# Shaping a minibinder for phytanoyl-CoA dioxygenase

Our target was phytanoyl-CoA dioxygenase from Planctobacterium marinum, possibly just one domain of it.

Target sequence: MLPPGASELATKIISELEVFVFNRDIRDFFSAFYQEDFLVKWPLLDVVSDNALETYLSTTWHCDGPMKGLLKCFLYLNPVSEHGCNTLIIDEVRTRKLQSVNALPLELERRHTDISAFLQTLGLPETPIEFDLCAGDLLIFAPHKLAHRCLPPRAGKMRYTVCFSVFPESAFKCQIS

Starting binder, 64 residues long: MKERIRRFGNITVRIPEDDLPKIADDVREEVANRLLSYAREAVEAVAEATGDHNAKVWNIPLRS

Predicted starting complex, target first:
């Protein structure tokens, strides 16, 4: 249970998300992508501190578990130029090849912070996809298809993001009926 | 269509098997700054209530 002050602030953040983040352009993007109505689930204020070590949670290379049509969305509240805690992504082709050599284990304690040696052995480019994300940028990707991680923030800095998942409405209708 | 839609690229991006990440930059900086202010205060309130000021990650559900 959130303390009362934090609960009020979470309500304010949700209100801003609904009114200003999910504008017509963003709604049209998801509707066009799915070709049907979509649902937004599990909005979360995700804050990564400079105490995050390379072997902890999202600071290791991983794929999320599969969920049909799911897109993971990160709204950056402060820019990568400030905190250095970017999201690094590997395209689907390289991700599949990394999976084939068990470079992306599910167990947290077995995950890697560095996959360059795997990519080199596979004869693949070693550079991850990385964007210069500014405050207000919304990063959208399929987390079960694309291996990803975040970099730890610079000393004394924190990355503030609002993250949420989007998926097609039919994914729930099939379960209900 | 509007200038923002073309800059966003949504009208031209209908890729059913898109294996690349997308960036949307339609959220105005002033909205992001306001959200950041709320987020910092929310983290401070949670840290105060729990006594844990050295967490590696805060994951604060925005819907109860």
């Amino acid at each position: 249970m959130l303390p009362p002050g934090a609960s009020e602030l979470a309500t304010k953040i949700i209100s801003e998300l609904e009114v200003f983040v999910f504008n017509r352009d963003i709604r049209d993007f998801f509707s066009a992508f799915y070709q049907e109505d979509f649902l937004v689930k599990w909005p979360l204020l995700d804050v990564v501190s400079d105490n995050a070590l390379e072997t902890y949670l999202s600071t290791t290379w991983h794929c999320d578990g599969p969920m049909k049509g799911l897109l993971k969305c990160f709204l950056y509240l402060n820019p990568v130029s400030e905190h250095g805690c970017n999201t690094l992504i590997i395209d689907e082709v390289r991700t599949r090849k990394l999976q084939s050599v068990n470079a992306l284990p599910l167990e947290l304690e077995r995950r890697h912070t560095d996959i360059s040696a795997f990519l080199q052995t596979l004869g693949l480019p070693e550079t991850p996809i990385e964007f210069d994300l500014c405050a207000g940028d919304l990063l959208i990707f399929a987390p079960h298809k694309l291996a990803h991680r975040c970099l730890p923030p610079r000393a004394g800095k924190m990355r503030y993001t609002v993250c949420f998942s989007v998926f097609p409405e039919s994914a729930f209708k099939c379960q209900i009926s | 269509m509007k200038e923002r839609i073309r800059r966003f690229g949504n009208i031209t991006v209908r890729i059913p098997e898109d294996d690349l990440p997308k960036i949307a930059d339609d959220v105005r900086e002033e909205v992001a700054n306001r959200l950041l202010s709320y987020a910092r205060e929310a983290v401070e309130a949670v840290a105060e209530a729990t006594g844990d000021h050295n967490a590696k990650v805060w994951n604060i559900p925005l819907r109860s």

The site combined the target's N-terminal helix, its strand from Leu44 to Ser49, and a patch around Leu77 and Tyr160. The binder laid a helix across this surface and paired a strand with the target's.

All structures, and all verdicts on binding, came from computation rather than experiment. Each step placed mutations in the best binder so far, which I'll call the template.

## Step 1

We began with methionine in place of Arg4, which had no stable contact, and phenylalanine in place of Leu62, which filled a hydrophobic pocket around the target's Ile13, Ile14 and Leu45. Once these were adopted, the binder was predicted to bind far more loosely. No reliable complex emerged; perhaps the ring overfilled the pocket.

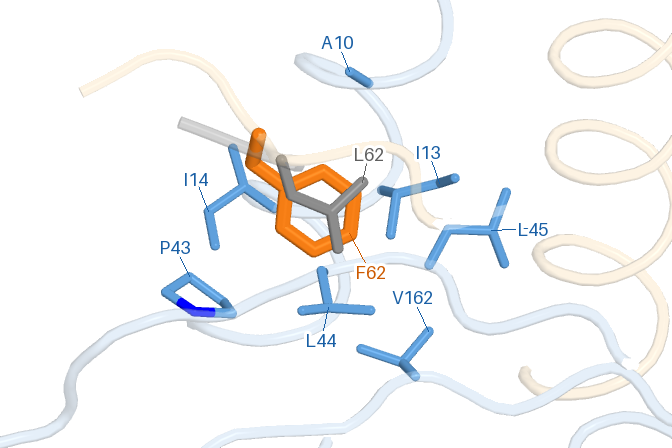
Phenylalanine (orange) in place of Leu62 (gray), with the target's Ile13, Ile14 and Leu45 (blue). Here and below, any dashes link polar atoms that lie close in one sampled model; the text counts only contacts that most of the models share.

## Step 2

Next came glycine in place of Ala32, which touched the target's Ala135, and tyrosine in place of Arg63, which touched its Pro43. With these applied, binding was presumably reduced. The tyrosine also reached the target's Trp42, but the binder shifted and glycine made little contact, possibly loosening the helix too.

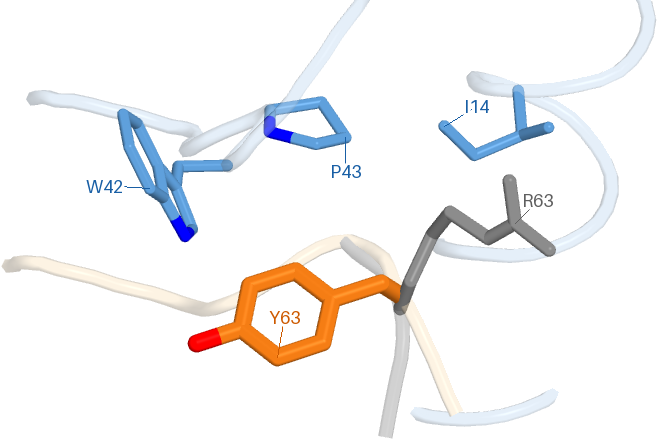
Tyrosine in place of Arg63, with the target's Trp42 and Pro43.

## Step 3

We tried valine in place of Ala39, threonine in place of Val46 and methionine in place of Lys56. The originals met the target at Leu45 and Tyr160, at Pro3, and along Ser49 to Tyr56, respectively. The mutations rendered the binder less potent in the prediction. Valine added the target's Leu77, but threonine made only faint contact and methionine lost its Leu53 and Tyr56. The binder moved, perhaps pushed by the bulkier valine.

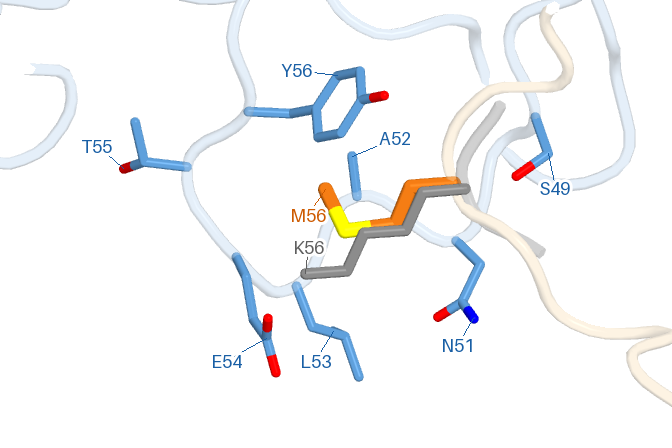
Methionine in place of Lys56, with the target's Ser49, Leu53 and Tyr56.

## Step 4

This step put asparagine in place of Ala32 and isoleucine in place of both Val46 and Pro61, which had touched the target's Ala135, Pro3 and Leu44, respectively. My read of the prediction: probably a large loss in affinity. Without a trustworthy pose, the cause stayed unclear.

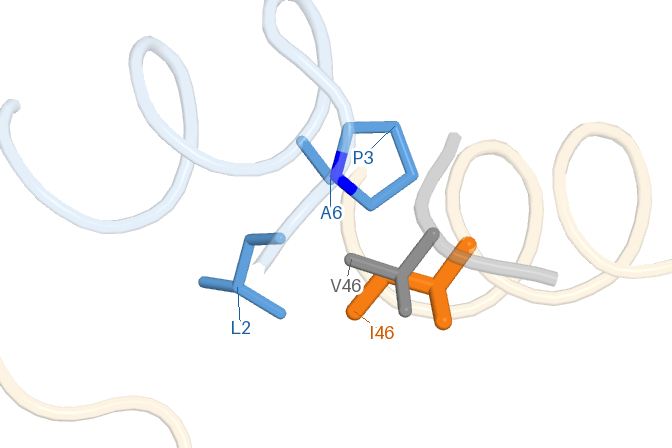
Isoleucine in place of Val46, with the target's Leu2, Pro3 and Ala6.

## Step 5

We put isoleucine in place of Ala45, beside the target's Ala6, and asparagine in place of the pocket-filling Leu62. The resulting variant was predicted to bind more loosely. Isoleucine gained the target's Pro3 and Gly5, but the binder shifted and asparagine merely grazed its Pro43. A polar amide presumably suited that greasy pocket poorly.

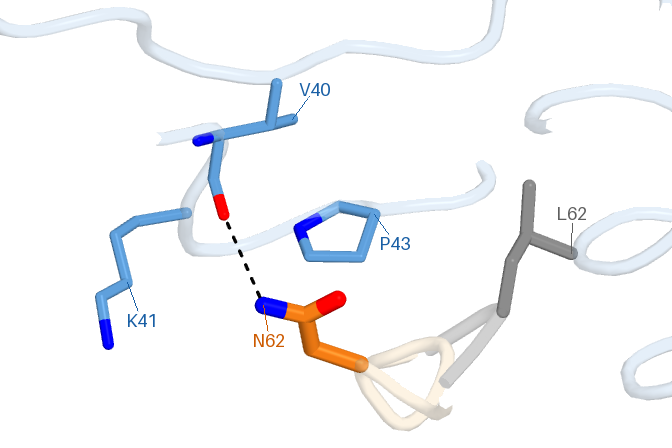
Asparagine in place of Leu62, with the old binder laid onto the new pose near the target's Val40, Lys41 and Pro43.

## Step 6

Then came histidine in place of Leu36 and glutamate in place of Ala39, both over the patch around the target's Tyr160. With these applied, computed binding was sharply reduced. No dependable pose was found, and burying a charge near the target's Leu45 was a plausible culprit.

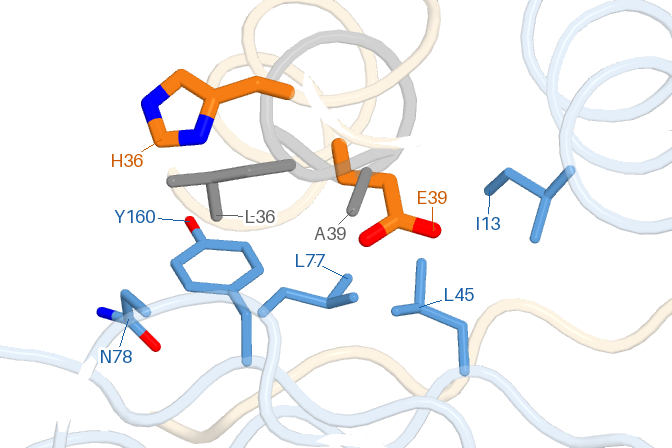
Glutamate in place of Ala39 and histidine in place of Leu36, laid onto the earlier pose by the target's Leu45, Leu77 and Tyr160.

## Step 7

We tried tryptophan in place of Val46, serine in place of Asn54 and tyrosine in place of Arg63. The originals met the target's Pro3, Asn51 and Pro43, respectively. These rendered the binder less potent, as modelled. Tryptophan met the target's Leu2 instead, and tyrosine again reached its Trp42. Position 54 lost its backbone hydrogen bond, which may have contributed.

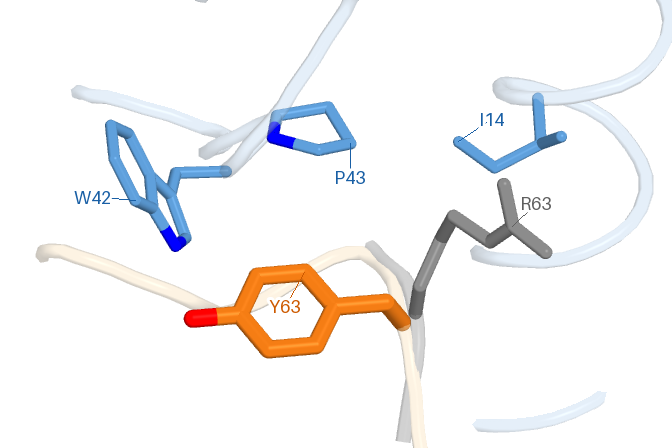
Tyrosine in place of Arg63, with the target's Ile14, Trp42 and Pro43.

## Step 8

Here we had phenylalanine in place of Leu36, tyrosine in place of Ala49 and isoleucine in place of Lys56, previously against the target's Leu77 patch, Pro3 and Ser49 region, respectively. The computed verdict: probably a loss in affinity. The rings found no new partners, isoleucine lost the target's Leu53, and the binder moved. Extra bulk apparently bought nothing.

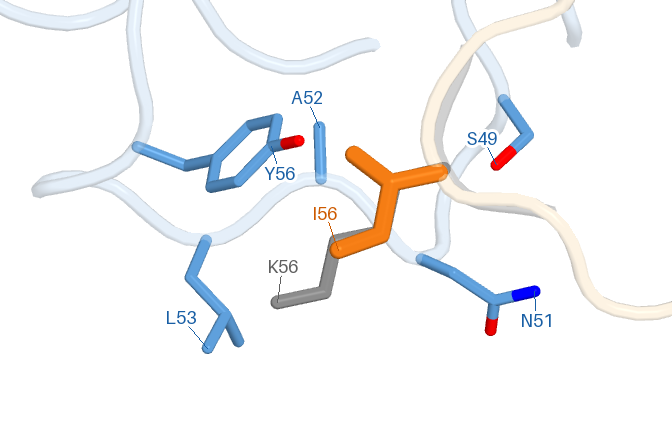
Isoleucine in place of Lys56, with the target's Ser49, Leu53 and Tyr56.

## Step 9

We put proline in place of the non-contacting Arg4, tyrosine in place of Arg34 and aspartate in place of Glu41. Arg34 had formed a salt bridge with the target's Glu16, and Glu41 had rested on its Leu9. Once these were adopted, the modelled binder held on more loosely. The pose shifted and both interactions vanished, likely because tyrosine lacked the charge and aspartate the reach.

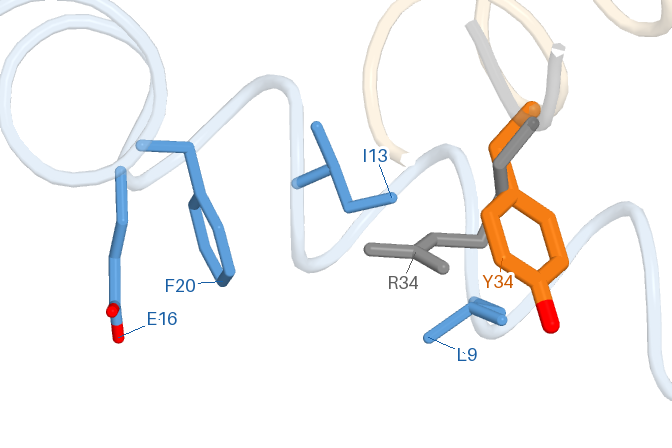
Tyrosine in place of Arg34, with the target's Ile13, Glu16 and Phe20.

## Step 10

Next were leucine in place of Lys56, beside the target's Ser49, and histidine in place of Asn59, which hydrogen-bonded to its Asp46. With these applied, binding was presumably reduced. The hydrogen bonds survived, although the binder shifted and leucine missed the target's Leu53. The contacts offered little further explanation.

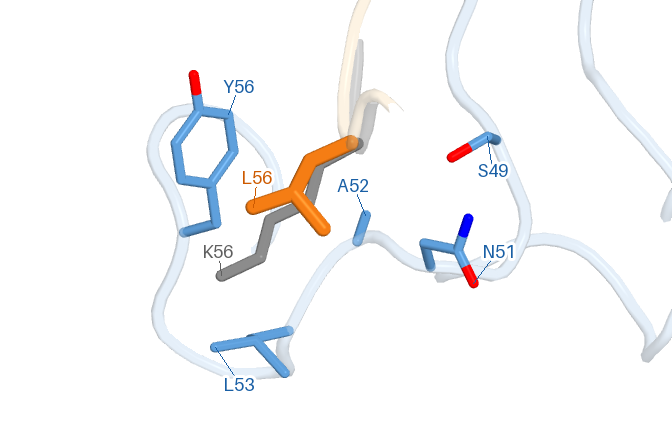
Leucine in place of Lys56, with the target's Ser49, Leu53 and Tyr56.

## Step 11

We tried isoleucine in place of both Val27 and Tyr38, with arginine in place of Leu62. Val27 had no regular partner, Tyr38 lay on the target's Leu9, Lys12 and Ile13, and Leu62 occupied the pocket. These rendered the binder far less potent in the prediction. No credible pose remained, plausibly because the hydrophobic pocket could not accommodate a charge.

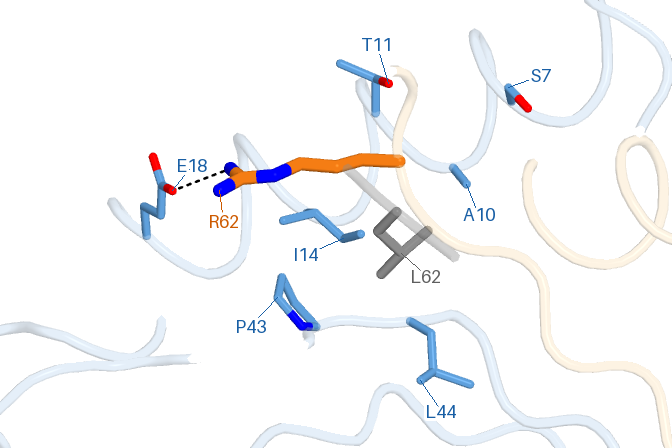
Arginine in place of Leu62, with the target's Ala10, Ile14 and Pro43.

## Step 12

This step paired tyrosine in place of Ile23, which had no stable contact, with phenylalanine in place of the pocket's Leu62. My read of the model: probably a large loss in affinity. The pose again became unreliable, casting suspicion on the mutation shared with step 1.

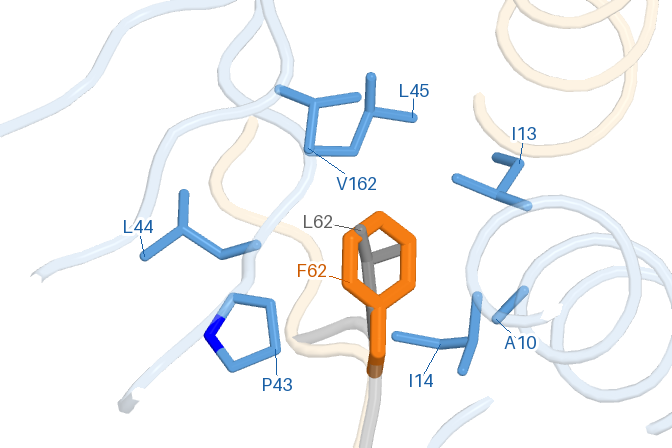
Phenylalanine in place of Leu62, with the target's Ile13, Leu45 and Val162.

## Step 13

We put alanine in place of Ile5, aspartate in place of Asn10 and isoleucine in place of Pro21, none of which steadily touched the target. Once these were adopted, the binder was predicted to bind more tightly, and it became the template. Only isoleucine gained a partner, the target's Phe131. Replacing proline also freed a backbone NH for strand pairing, though neither effect was tested alone.

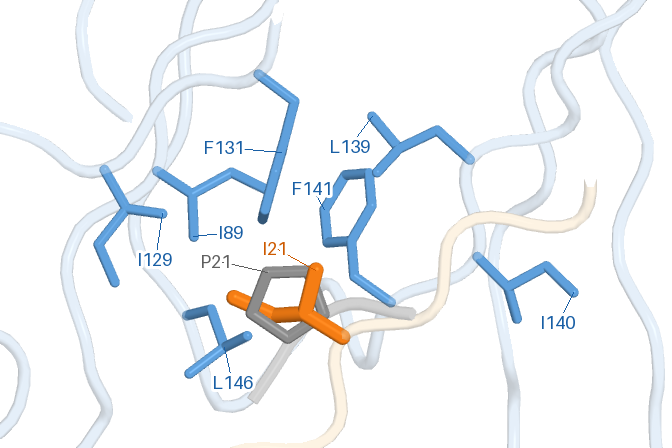
Isoleucine in place of Pro21, with the target's Phe131, Ile140 and Phe141.

## Step 14

Then came glutamate in place of the non-contacting Arg4 and valine in place of Leu62 in the pocket. With these applied, predicted binding was greatly reduced. Glutamate found no partner, while valine kept the backbone hydrogen bond to the target's Pro43 but lost its Ile14 and Leu45. It seemed too short to fill the space.

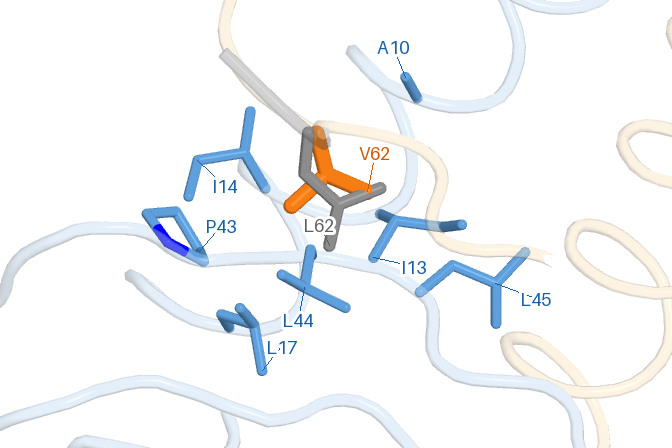
Valine in place of Leu62, with the target's Ile14, Pro43 and Leu45.

## Step 15

We tried glycine in place of Asp18, glutamine in place of Tyr38 and glutamate in place of Val46. Asp18 had no steady partner; the others covered the target's N-terminal helix and Pro3. These rendered the binder less potent, as computed. Glutamine lost the target's Leu9, glutamate lost its Pro3, and nearby packing fell away, suggesting this surface preferred nonpolar cover.

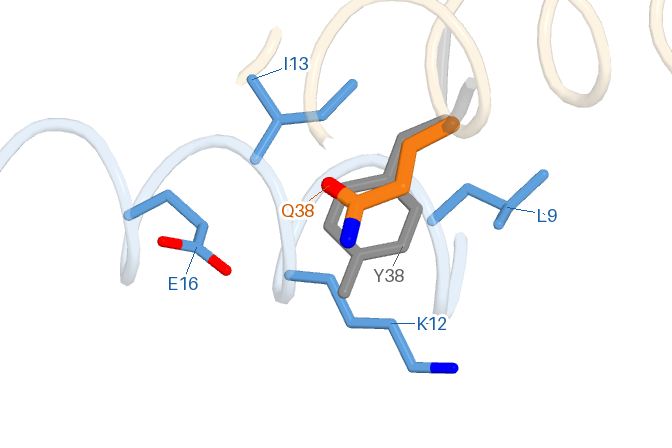
Glutamine in place of Tyr38, with the target's Leu9, Lys12 and Ile13.

## Step 16

Here we had arginine in place of Glu29, which skimmed the target's Ala135, and isoleucine in place of the pocket's Leu62. My read of the prediction: probably a large loss in affinity. Yet arginine settled against Ala135, isoleucine kept leucine's partners, and the binder's Asp19 gained a salt bridge to the target's Lys145. The contacts did not explain this result.

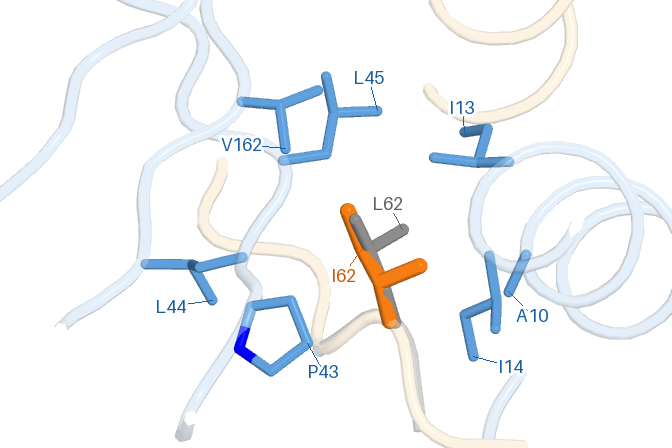
Isoleucine in place of Leu62, with the target's Ile13, Ile14 and Leu45.

## Step 17

We put glycine in place of Ala45, against the target's Ala6, and methionine in place of Lys56, along its Ser49 region. The resulting variant was predicted to bind more loosely. Methionine preserved lysine's contacts, but glycine only brushed the target's Pro3. The lost methyl group or lost charge may have mattered.

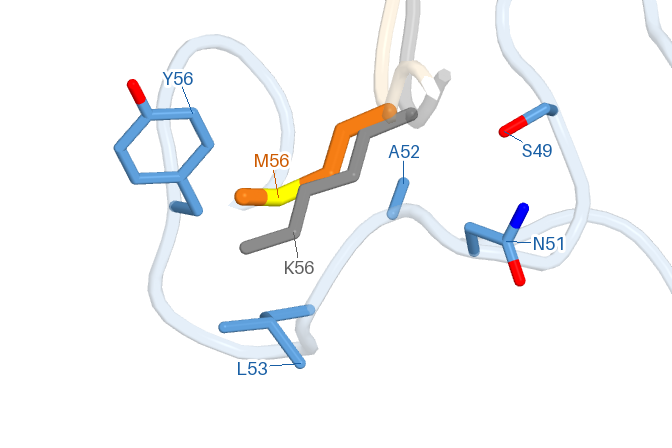
Methionine in place of Lys56, with the target's Ser49, Asn51 and Tyr56.

## Step 18

We tried serine in place of Ala24, which touched the target's Leu138, and glycine in place of Ala39, which touched its Leu45 and Tyr160. With these applied, binding was presumably enhanced, and this became the template. Serine hydrogen-bonded to the target's Asp137, and the binder's Asp19 and Leu20 gained contacts nearby. Glycine made little contact but may have let the helix settle; the credit could not be divided.

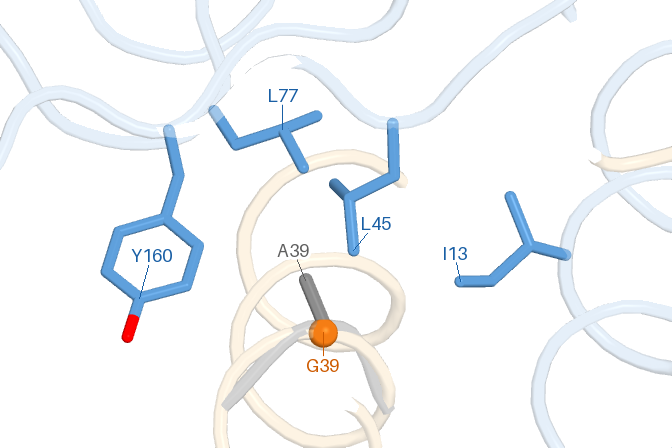
Glycine in place of Ala39, with the target's Ile13, Leu45 and Tyr160.

## What this target wants

The best design carried the mutations from steps 13 and 18. Its modelled interface was confident, and it was predicted to bind far better than the start.

Final sequence: MKERARRFGDITVRIPEDDLIKISDDVREEVANRLLSYGREAVEAVAEATGDHNAKVWNIPLRS

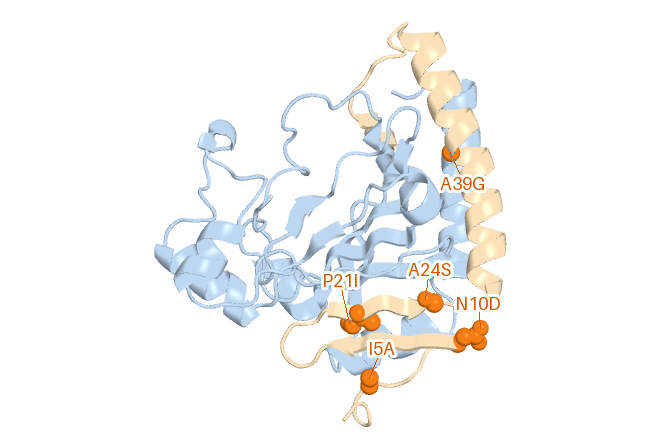
The final complex, with the target pale blue, the binder pale orange and the changed side chains as orange spheres.

The predictions favored leucine at binder position 62, in the pocket by the target's Ile13 and Ile14. Every variant replacing it fared worse, though each carried other mutations. Along the binder's helix, they favored hydrophobic cover from Leu35, Leu36, Tyr38 and Val46, a very small residue at 39, and Arg34 and Arg40 opposite the target's Glu16 and Glu82.

They also favored backbone pairing on two fronts. The binder's Lys56, Trp58 and Ile60 ran along the target's Leu45 to Ser49, while its Ile21 and Ile23 paired with the target's Ile140 and Leu138. There, the binder's Leu20 supplied hydrophobic packing, and its Asp19 and Ser24 supplied polar partners for the target's Lys145 and Asp137.

On these predictions, I would avoid proline at binder position 21, bulk or charge at 39, polar residues at 46, and trading Lys56 for a hydrophobic side chain. Added contacts alone never guaranteed better predicted binding.